Side-chain changes in a minibinder against an actinomycete polyketide cyclase/dehydratase

The target, a polyketide cyclase/dehydratase from Actinomycetes: MAAHTDNSVFIEAPMELVWQRTNDVESWTELFDEYGEATVLDRRDDRITFRLALHPDENGKVWAWVSERRLDEAARTTLSHRVETGPFKYMTLFWEYTEVAGGVRLRWVQDFEMKPGAPLDDHAMAARINGNSVRQQARIKQLLEQAAREAEVPV

The starting binder, 69 residues long: RRRLTEEELDALADRLAEENGWDYRAVMSAAIDLQFTFGDYEEFRVLQRRVAERMYERYGGFDESERSR

Predicted starting complex, target first:
């Protein structure tokens, strides 16, 4: 059975700042607290291929994978998928950026299905992703709102 | 633009798989490109699932190399 998560956060910052900072994949090791590595492998106008690695787990194992991300700046959306699927049959991410009064709503939608024999089933992985999404979105909100306050000095 | 039916999305999934030589990376990139250009996210969810079902059925499950460090 396919799994689906949908999580949003409100960020009191200008759209351009939120868009640029959240799409600077090489800075994701700072934007997210879960990544030990974020490396761009190929970059074209509206497409980024990149490698992510988690911090080592409790057994010292490093989980790493390659993903591809398509960006539509006019629509303020991105669509990503895992190129190296690992334990997933498929894993895709949709990010939607909506300008609202006072800031930006950043929405993350994930759709996936786990392979038989994977360490977690669909339900367990969805719960993990939801918990992590809430935590990471809160972190990103704090970082970008701080960045917005610091950027109020004209350049 | 009219949303595609599930039957049409099944046919499209078959076509994408055949046209891209049943290579998962190529098929998924093609599905994303098509949906990014002409579809919406709900169509992508269905297309993605249909494609993944075909790939999994053809190439099987989690292999031993995916479990090792």

The site lies mostly on the target's β-strands. On binder helix 2, Ile32 and Phe36 cover the area around target Arg70, while Tyr24, Arg25 and Met28 meet target Thr85, Val83 and His81. On binder helix 3, Tyr41 and Arg45 engage target Asp111, and later turns run past target Thr92, Tyr90 and Lys89. Structures and binding outcomes alike are computed, not measured, and reflect a model's assessment of each mutant's interface. All changes are in the binder, and residues belong to the binder unless marked as the target's.

1. If alanine 52 to valine is tested, it should come out ahead of the starting design. Both residues rest against target Tyr90 from helix 3, and the larger valine probably covers the aromatic ring more fully. Val52 is carried forward.

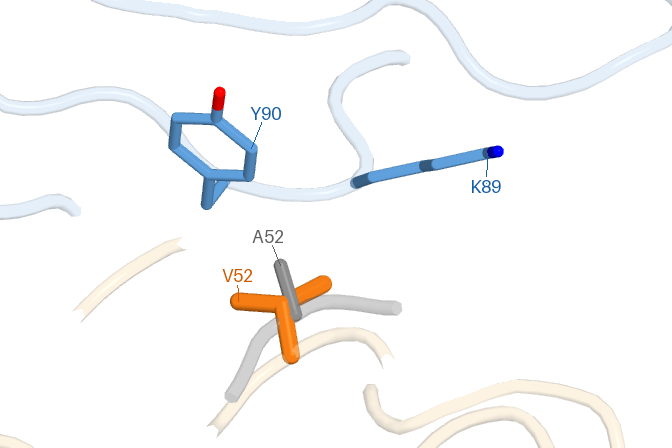
Alanine 52 to valine beside target Lys89 and Tyr90, with the old side chain gray, the new one orange and target residues blue. These views use one predicted model apiece and draw its polar contacts as dashes; the text goes by what most predictions agree on, which may be fewer bonds.

2. Against the best design so far, tyrosine 41 to arginine with arginine 45 to glutamate likely loses heavily on binding. Tyr41 had contacted target Leu79, Phe94 and Val109, and Arg45 had formed a salt bridge with target Asp111. The mutant cannot be placed reliably. A charge on the hydrophobic patch and an acid facing an acid are both plausible causes, and neither change is kept.

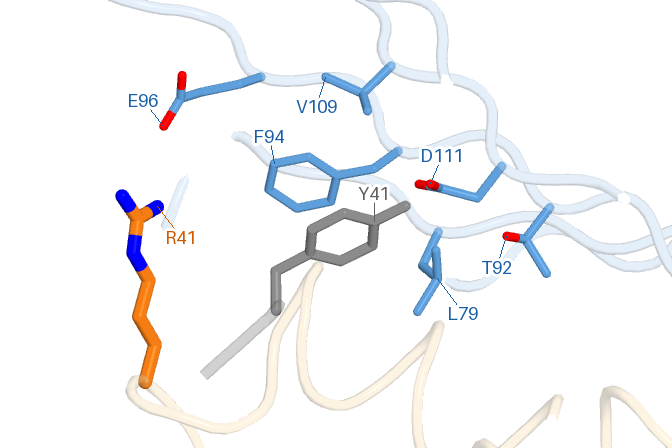
Tyrosine 41 to arginine, overlaid on the earlier pose, near target Phe94, Val109 and Asp111.

3. Following arginine 25 to serine, methionine 28 to isoleucine and glutamate 66 to aspartate, the binder is expected to bind about as tightly as the best design so far. Ser25 adds a hydrogen bond to target His81, which Ile28 still touches, while Asp66 loses the salt bridge to target Lys115. Gains and losses may cancel, and the mutant is set aside.

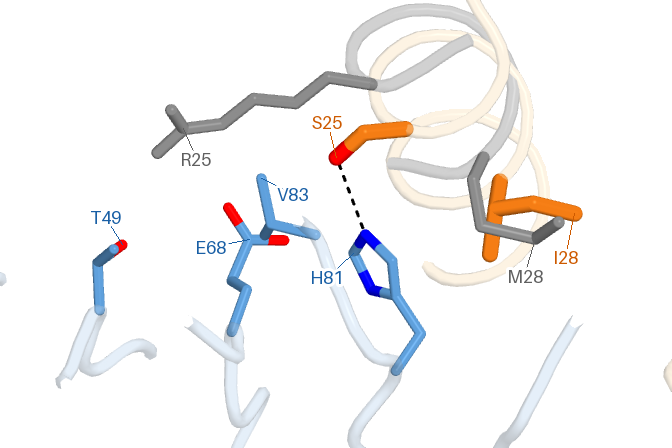
Arginine 25 to serine and methionine 28 to isoleucine, near target His81 and Val83.

4. Changing isoleucine 32 to leucine, phenylalanine 36 to leucine and arginine 49 to alanine likely makes a far looser binder than the best design so far. Ile32 and Phe36 had shared target Arg70 and Leu79, and Arg49 had leaned on target Tyr90. No dependable complex emerges. Shape may matter here as well as hydrophobicity, though the changes cannot be separated. All are dropped.

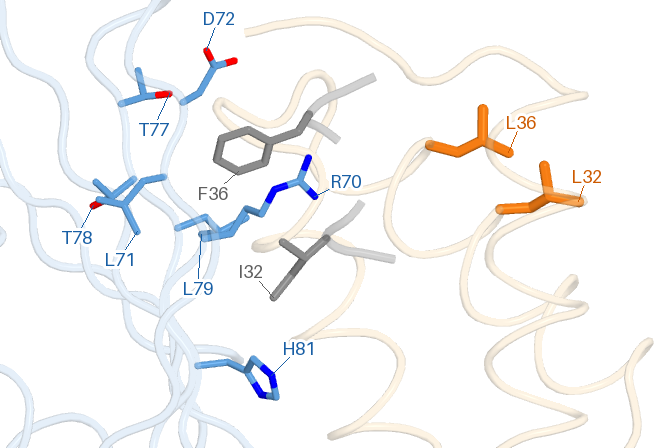
Isoleucine 32 and phenylalanine 36 to leucine, overlaid on the earlier pose, near target Arg70 and Leu79.

5. If aspartate 23 to serine is tested, it should fall far behind the best design so far. This loop residue has no lasting target contact, yet the mutant's placement becomes uncertain. The contacts do not explain the loss, although an aspartate here might stabilize the start of helix 2. Asp23 stays.

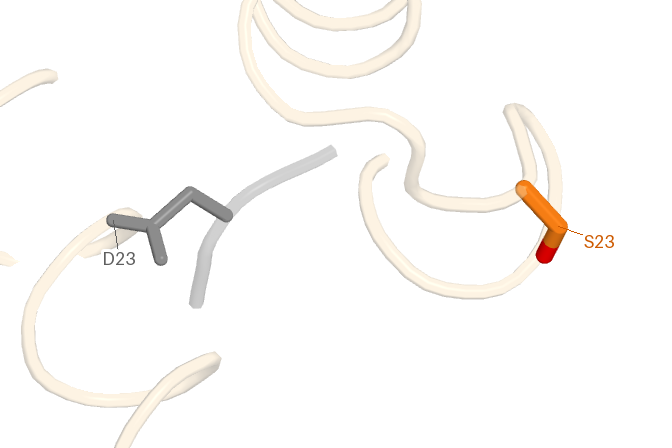
Aspartate 23 to serine, overlaid on the earlier pose, with no target residue near enough to draw.

6. Against the best design so far, tyrosine 56 to glutamate likely loses by a wide margin. Tyr56, on helix 3, had lain against target Lys89. Glutamate could in principle pair with that lysine, but no credible arrangement is found, suggesting that the ring offers more than an opposite charge does. Tyr56 stays.

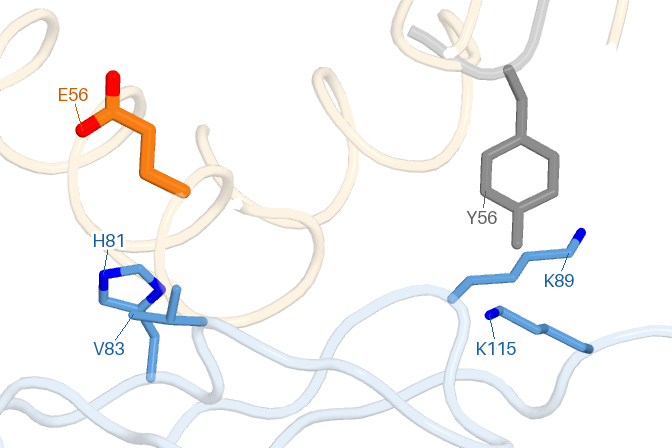
Tyrosine 56 to glutamate, overlaid on the earlier pose, near target Lys89 and Lys115.

7. Following serine 29 to arginine, glutamate 64 to phenylalanine and glutamate 66 to aspartate, the binder is predicted to bind more tightly. Ser29 had hydrogen-bonded to target Arg47 and Glu68; Arg29 forms a salt bridge with the glutamate while lying against the like-charged arginine. On helix 4, Phe64 only grazes target Lys89, and Asp66 gives up target Lys115. The new bridge may drive the gain, but no mutant isolates it. All three changes are carried forward.

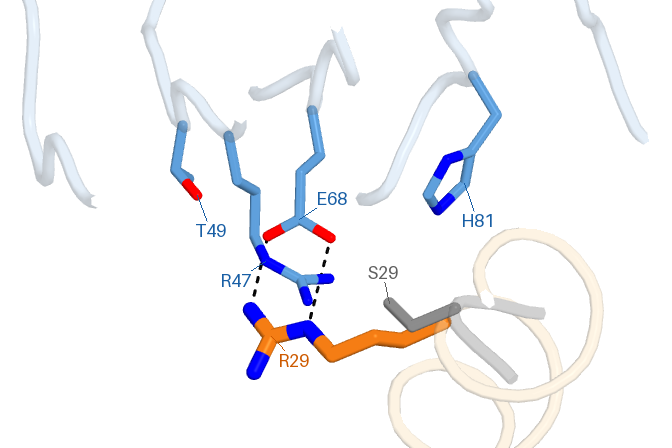
Serine 29 to arginine, near target Arg47 and Glu68.

8. Tyrosine 41 to tryptophan with serine 65 to histidine likely makes the binder looser than the best design so far. Trp41 keeps the hydrophobic contacts with target Leu79, Phe94 and Val109 but loses the hydrogen bond to target Asp111. Position 65 only skims the target either way, so the missing hydroxyl or larger ring at 41 seems the likelier cause. Both changes are discarded.

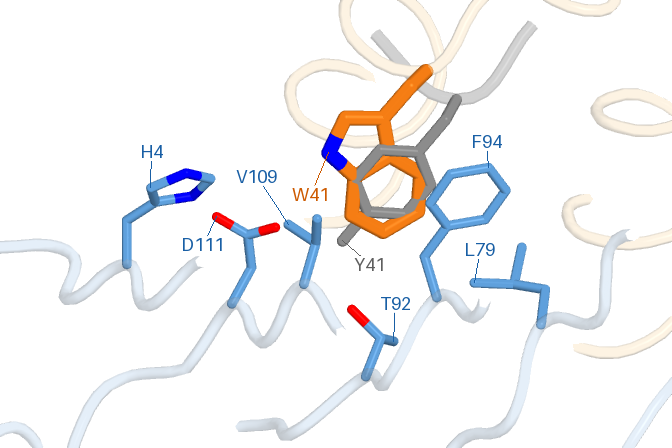
Tyrosine 41 to tryptophan, near target Leu79, Phe94, Val109 and Asp111.

9. If isoleucine 32 to phenylalanine, valine 52 to isoleucine and tyrosine 56 to phenylalanine are tested together, they should come out far behind the best design so far. The model cannot settle on a complex. A ring at 32 may crowd target Arg70, Leu79 and His81, but the two changes beside target Lys89 could also be responsible. None is kept.

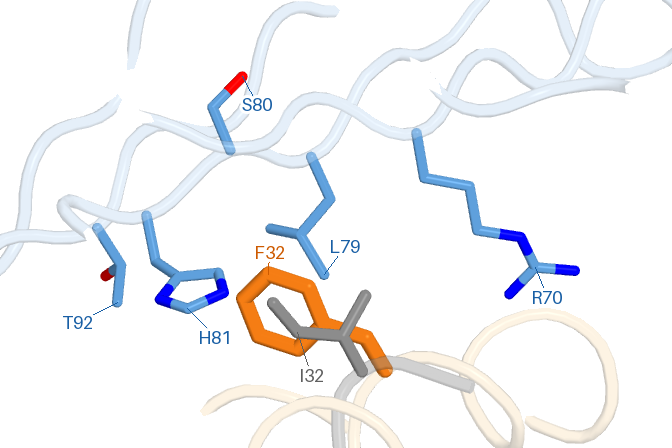
Isoleucine 32 to phenylalanine, near target Arg70, Leu79 and His81.

10. Against the best design so far, tyrosine 24 to leucine with arginine 29 to histidine likely loses badly on binding. Leu24 no longer reaches target Thr85, His29 offers target Glu68 a hydrogen bond in place of a salt bridge, and Met28 leaves target His81. This end of helix 2 appears to loosen, and the mutant is dropped.

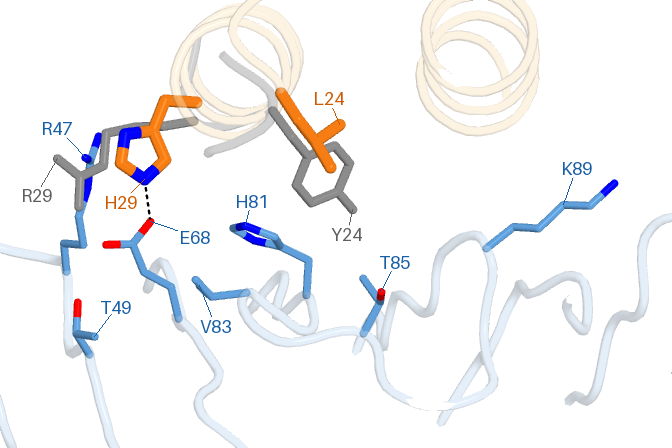
Tyrosine 24 to leucine and arginine 29 to histidine, near target Glu68 and Thr85.

11. Following glutamate 7 to alanine, methionine 28 to valine and glutamine 48 to asparagine, binding should about match that of the best design so far. Position 7 is off the interface, Val28 retains target His81, and the shorter Asn48 loses the hydrogen bond to target Thr92. Elsewhere, Tyr24 moves from target Thr85 to target Tyr90, Arg49 leaves that ring, and Asp66 pairs with target Lys115. These shifts seem to balance, and the changes are not adopted.

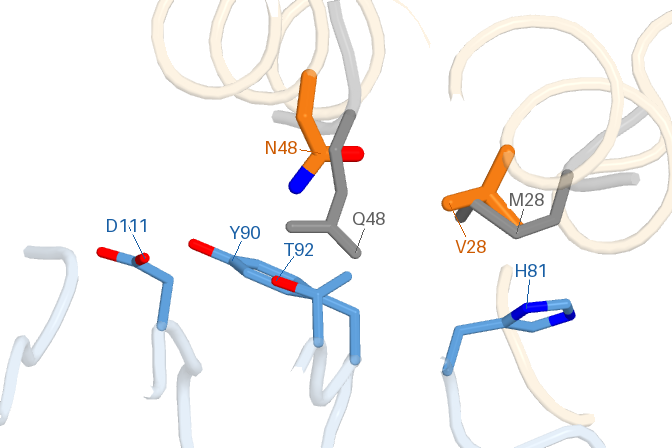
Methionine 28 to valine and glutamine 48 to asparagine, near target His81, Tyr90 and Thr92.

12. Phenylalanine 36 to histidine likely gives a looser binder than the best design so far. Phe36 spans target Arg70, Leu71, Asp72 and Leu79, whereas His36 merely brushes target Arg70 and Asp72. The smaller, more polar ring probably covers this surface poorly, and Phe36 stays.

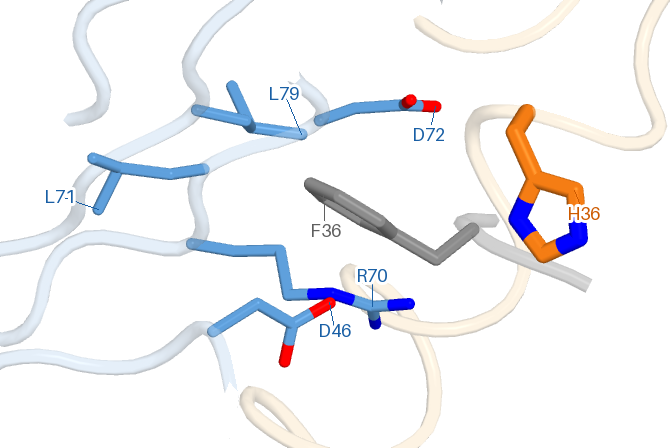
Phenylalanine 36 to histidine, near target Arg70, Asp72 and Leu79.

13. If threonine 37 to serine is tested, it should come out roughly level with the best design so far. Neither residue holds a target contact from this position in helix 2, so the methyl group appears dispensable. The change is not taken up.

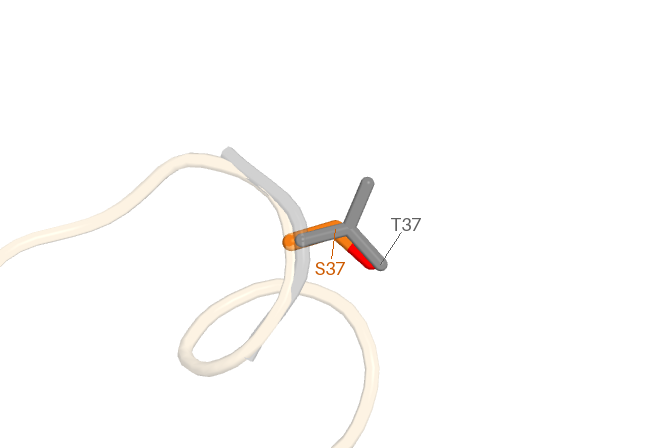
Threonine 37 to serine, with no target residue near enough to draw.

14. Against the best design so far, changing tyrosine 24 and tyrosine 56 to leucine likely weakens binding greatly. The rings had met target Thr85 and Lys89, respectively, and without them the binder has no well-defined position. Leucine may lack the reach or flat face these contacts need. Both tyrosines stay.

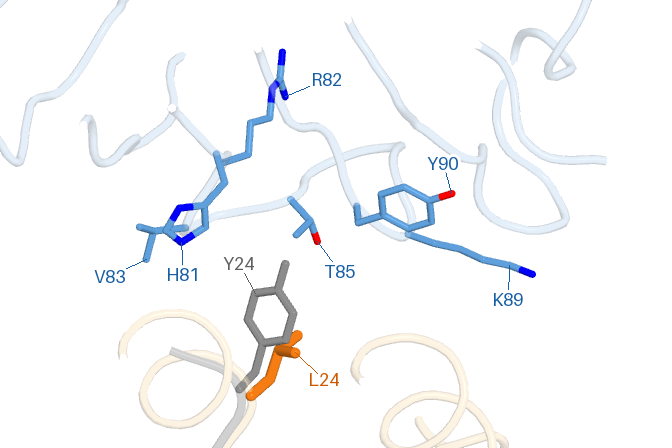
Tyrosine 24 to leucine, overlaid on the earlier pose, near target Thr85 and Tyr90.

15. Following tyrosine 24 to valine, arginine 29 to tyrosine and tyrosine 41 to asparagine, the binder is predicted to bind less tightly. Val24 and Asn41 lose touch with the target, Tyr29 turns from target Glu68 to target His81, and the binder shifts. New contacts, including a salt bridge from Asp40 to target Arg107 and a backbone hydrogen bond from Phe64 to target Val83, apparently fail to compensate. The mutant is dropped.

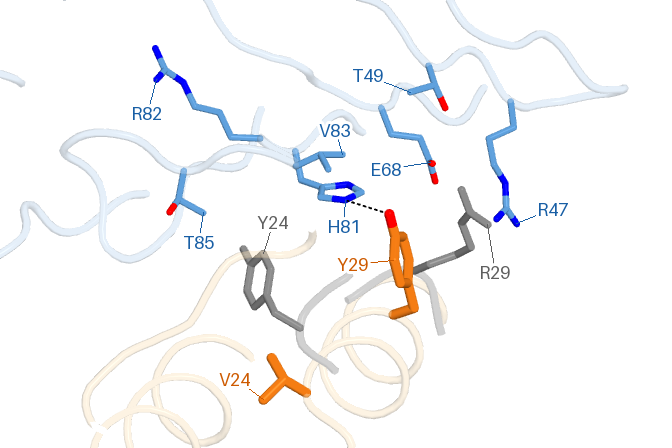
Tyrosine 24 to valine and arginine 29 to tyrosine, near target Glu68, His81 and Thr85.

16. Tyrosine 24 to histidine, methionine 28 to valine and arginine 29 to serine likely make the binder much looser than the best design so far. No trustworthy complex is available to inspect. Val28 and Ser29 were each tolerated in earlier designs, which casts suspicion on losing Tyr24 beside target Thr85, though the effects may compound. None is kept.

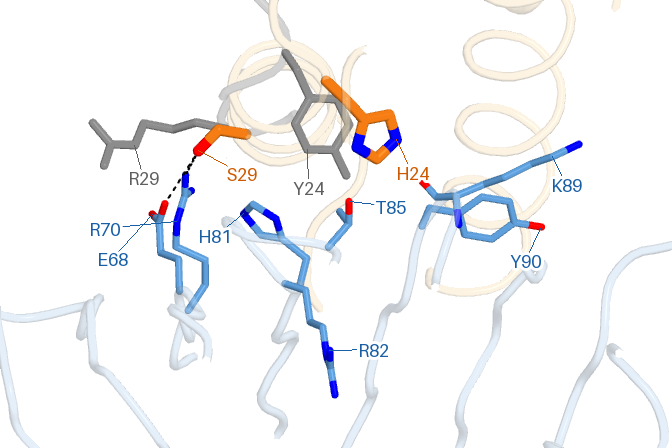
Tyrosine 24 to histidine and arginine 29 to serine, near target Glu68, His81 and Thr85.

17. If tyrosine 24 to leucine, arginine 49 to lysine and valine 52 to phenylalanine are tested together, they should trail far behind the best design so far. The binding arrangement is again unresolved. Removing Tyr24 may be enough, or Phe52 may be too bulky beside target Lys89 and Tyr90. The mutant is discarded.

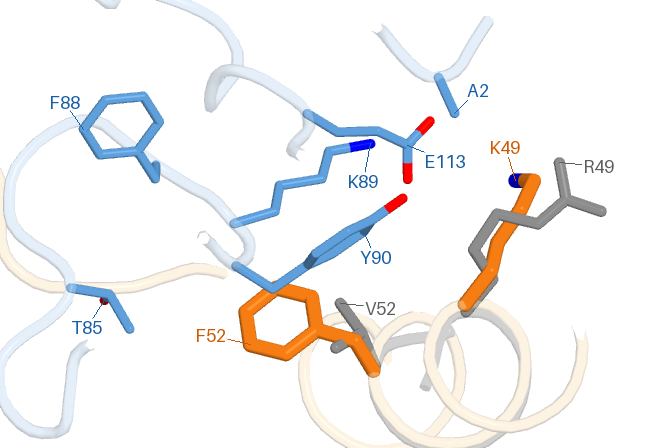
Arginine 49 to lysine and valine 52 to phenylalanine, near target Lys89 and Tyr90.

18. Against the best design so far, glutamine 35 to histidine likely ties on binding. From helix 2, His35 sits more fully against target Leu79 than glutamine does, but the closer contact brings no evident benefit. Gln35 stays.

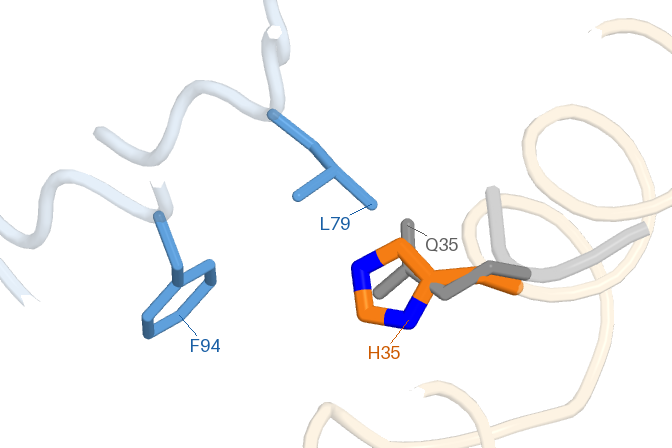
Glutamine 35 to histidine, near target Leu79 and Phe94.

19. Aspartate 40 to serine with glutamine 48 to asparagine likely makes a tighter binder than the best design so far. Loop position 40 has no lasting target contact either way, and Asn48 draws back from target Tyr90 and Thr92, losing a hydrogen bond. The contacts do not explain the gain. Since Asn48 also appears in the level mutant 11, Ser40 may help the turn between helices, but it is never tested alone. Both changes are kept.

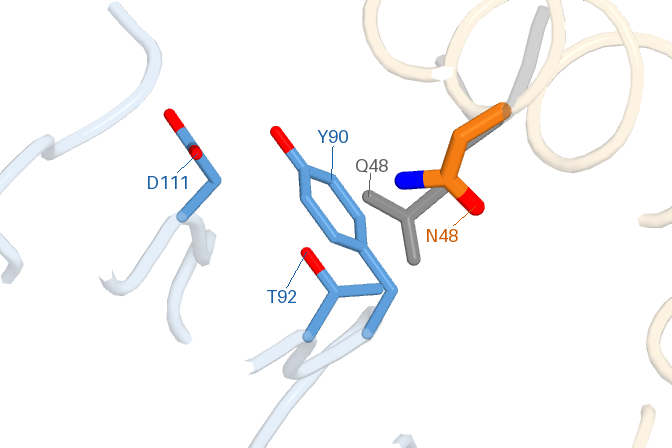
Glutamine 48 to asparagine, near target Tyr90, Thr92 and Asp111.

Mutant 19 is the best design overall and is predicted to bind far better than the start. It carries Arg29, Ser40, Asn48, Val52, Phe64 and Asp66.

Its sequence: RRRLTEEELDALADRLAEENGWDYRAVMRAAIDLQFTFGSYEEFRVLNRRVVERMYERYGGFDFSDRSR

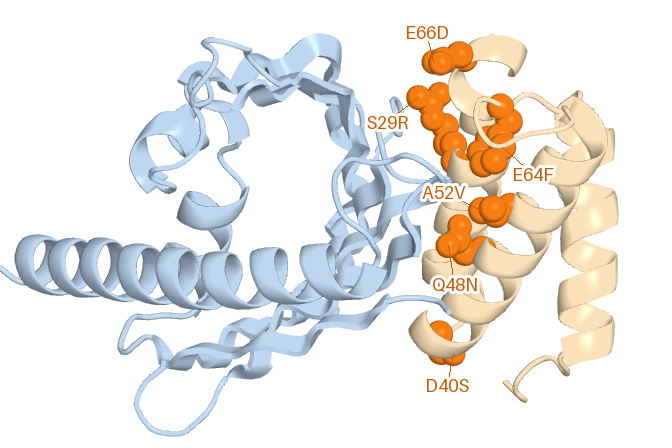
The final complex, with the target pale blue, the binder pale orange and side chains that differ from the start as orange spheres.

The predictions favor a binder that lays closely fitted hydrophobic side chains across the target's strands, with charge pairs alongside. On helix 2, this means Ile32 and a large nonpolar ring at 36 over target Arg70 and Leu79, Tyr24 against target Thr85, arginines at 25 and 29 toward target Glu68, and Asp33 toward target Arg70. On helix 3, it means Tyr41, with its ring on target Leu79, Phe94 and Val109 and its hydroxyl joining Arg45 at target Asp111. Phe44 covers target Leu79 and Thr92, and a small branched residue at 52 suits target Tyr90. In the final model, Phe62 and Asp63 also reach target Lys115.

Positions 25, 28, 35, 37 and 48 appear to tolerate the substitutions tried. The predictions disfavor histidine at 36, glutamate at 56 and serine at 23, even though neither Asp23 nor Tyr56 holds a steady contact in the final complex. Every mutant replacing Tyr24, Ile32 or Tyr41 is also predicted to bind less well, always alongside other changes, so these residues are best preserved.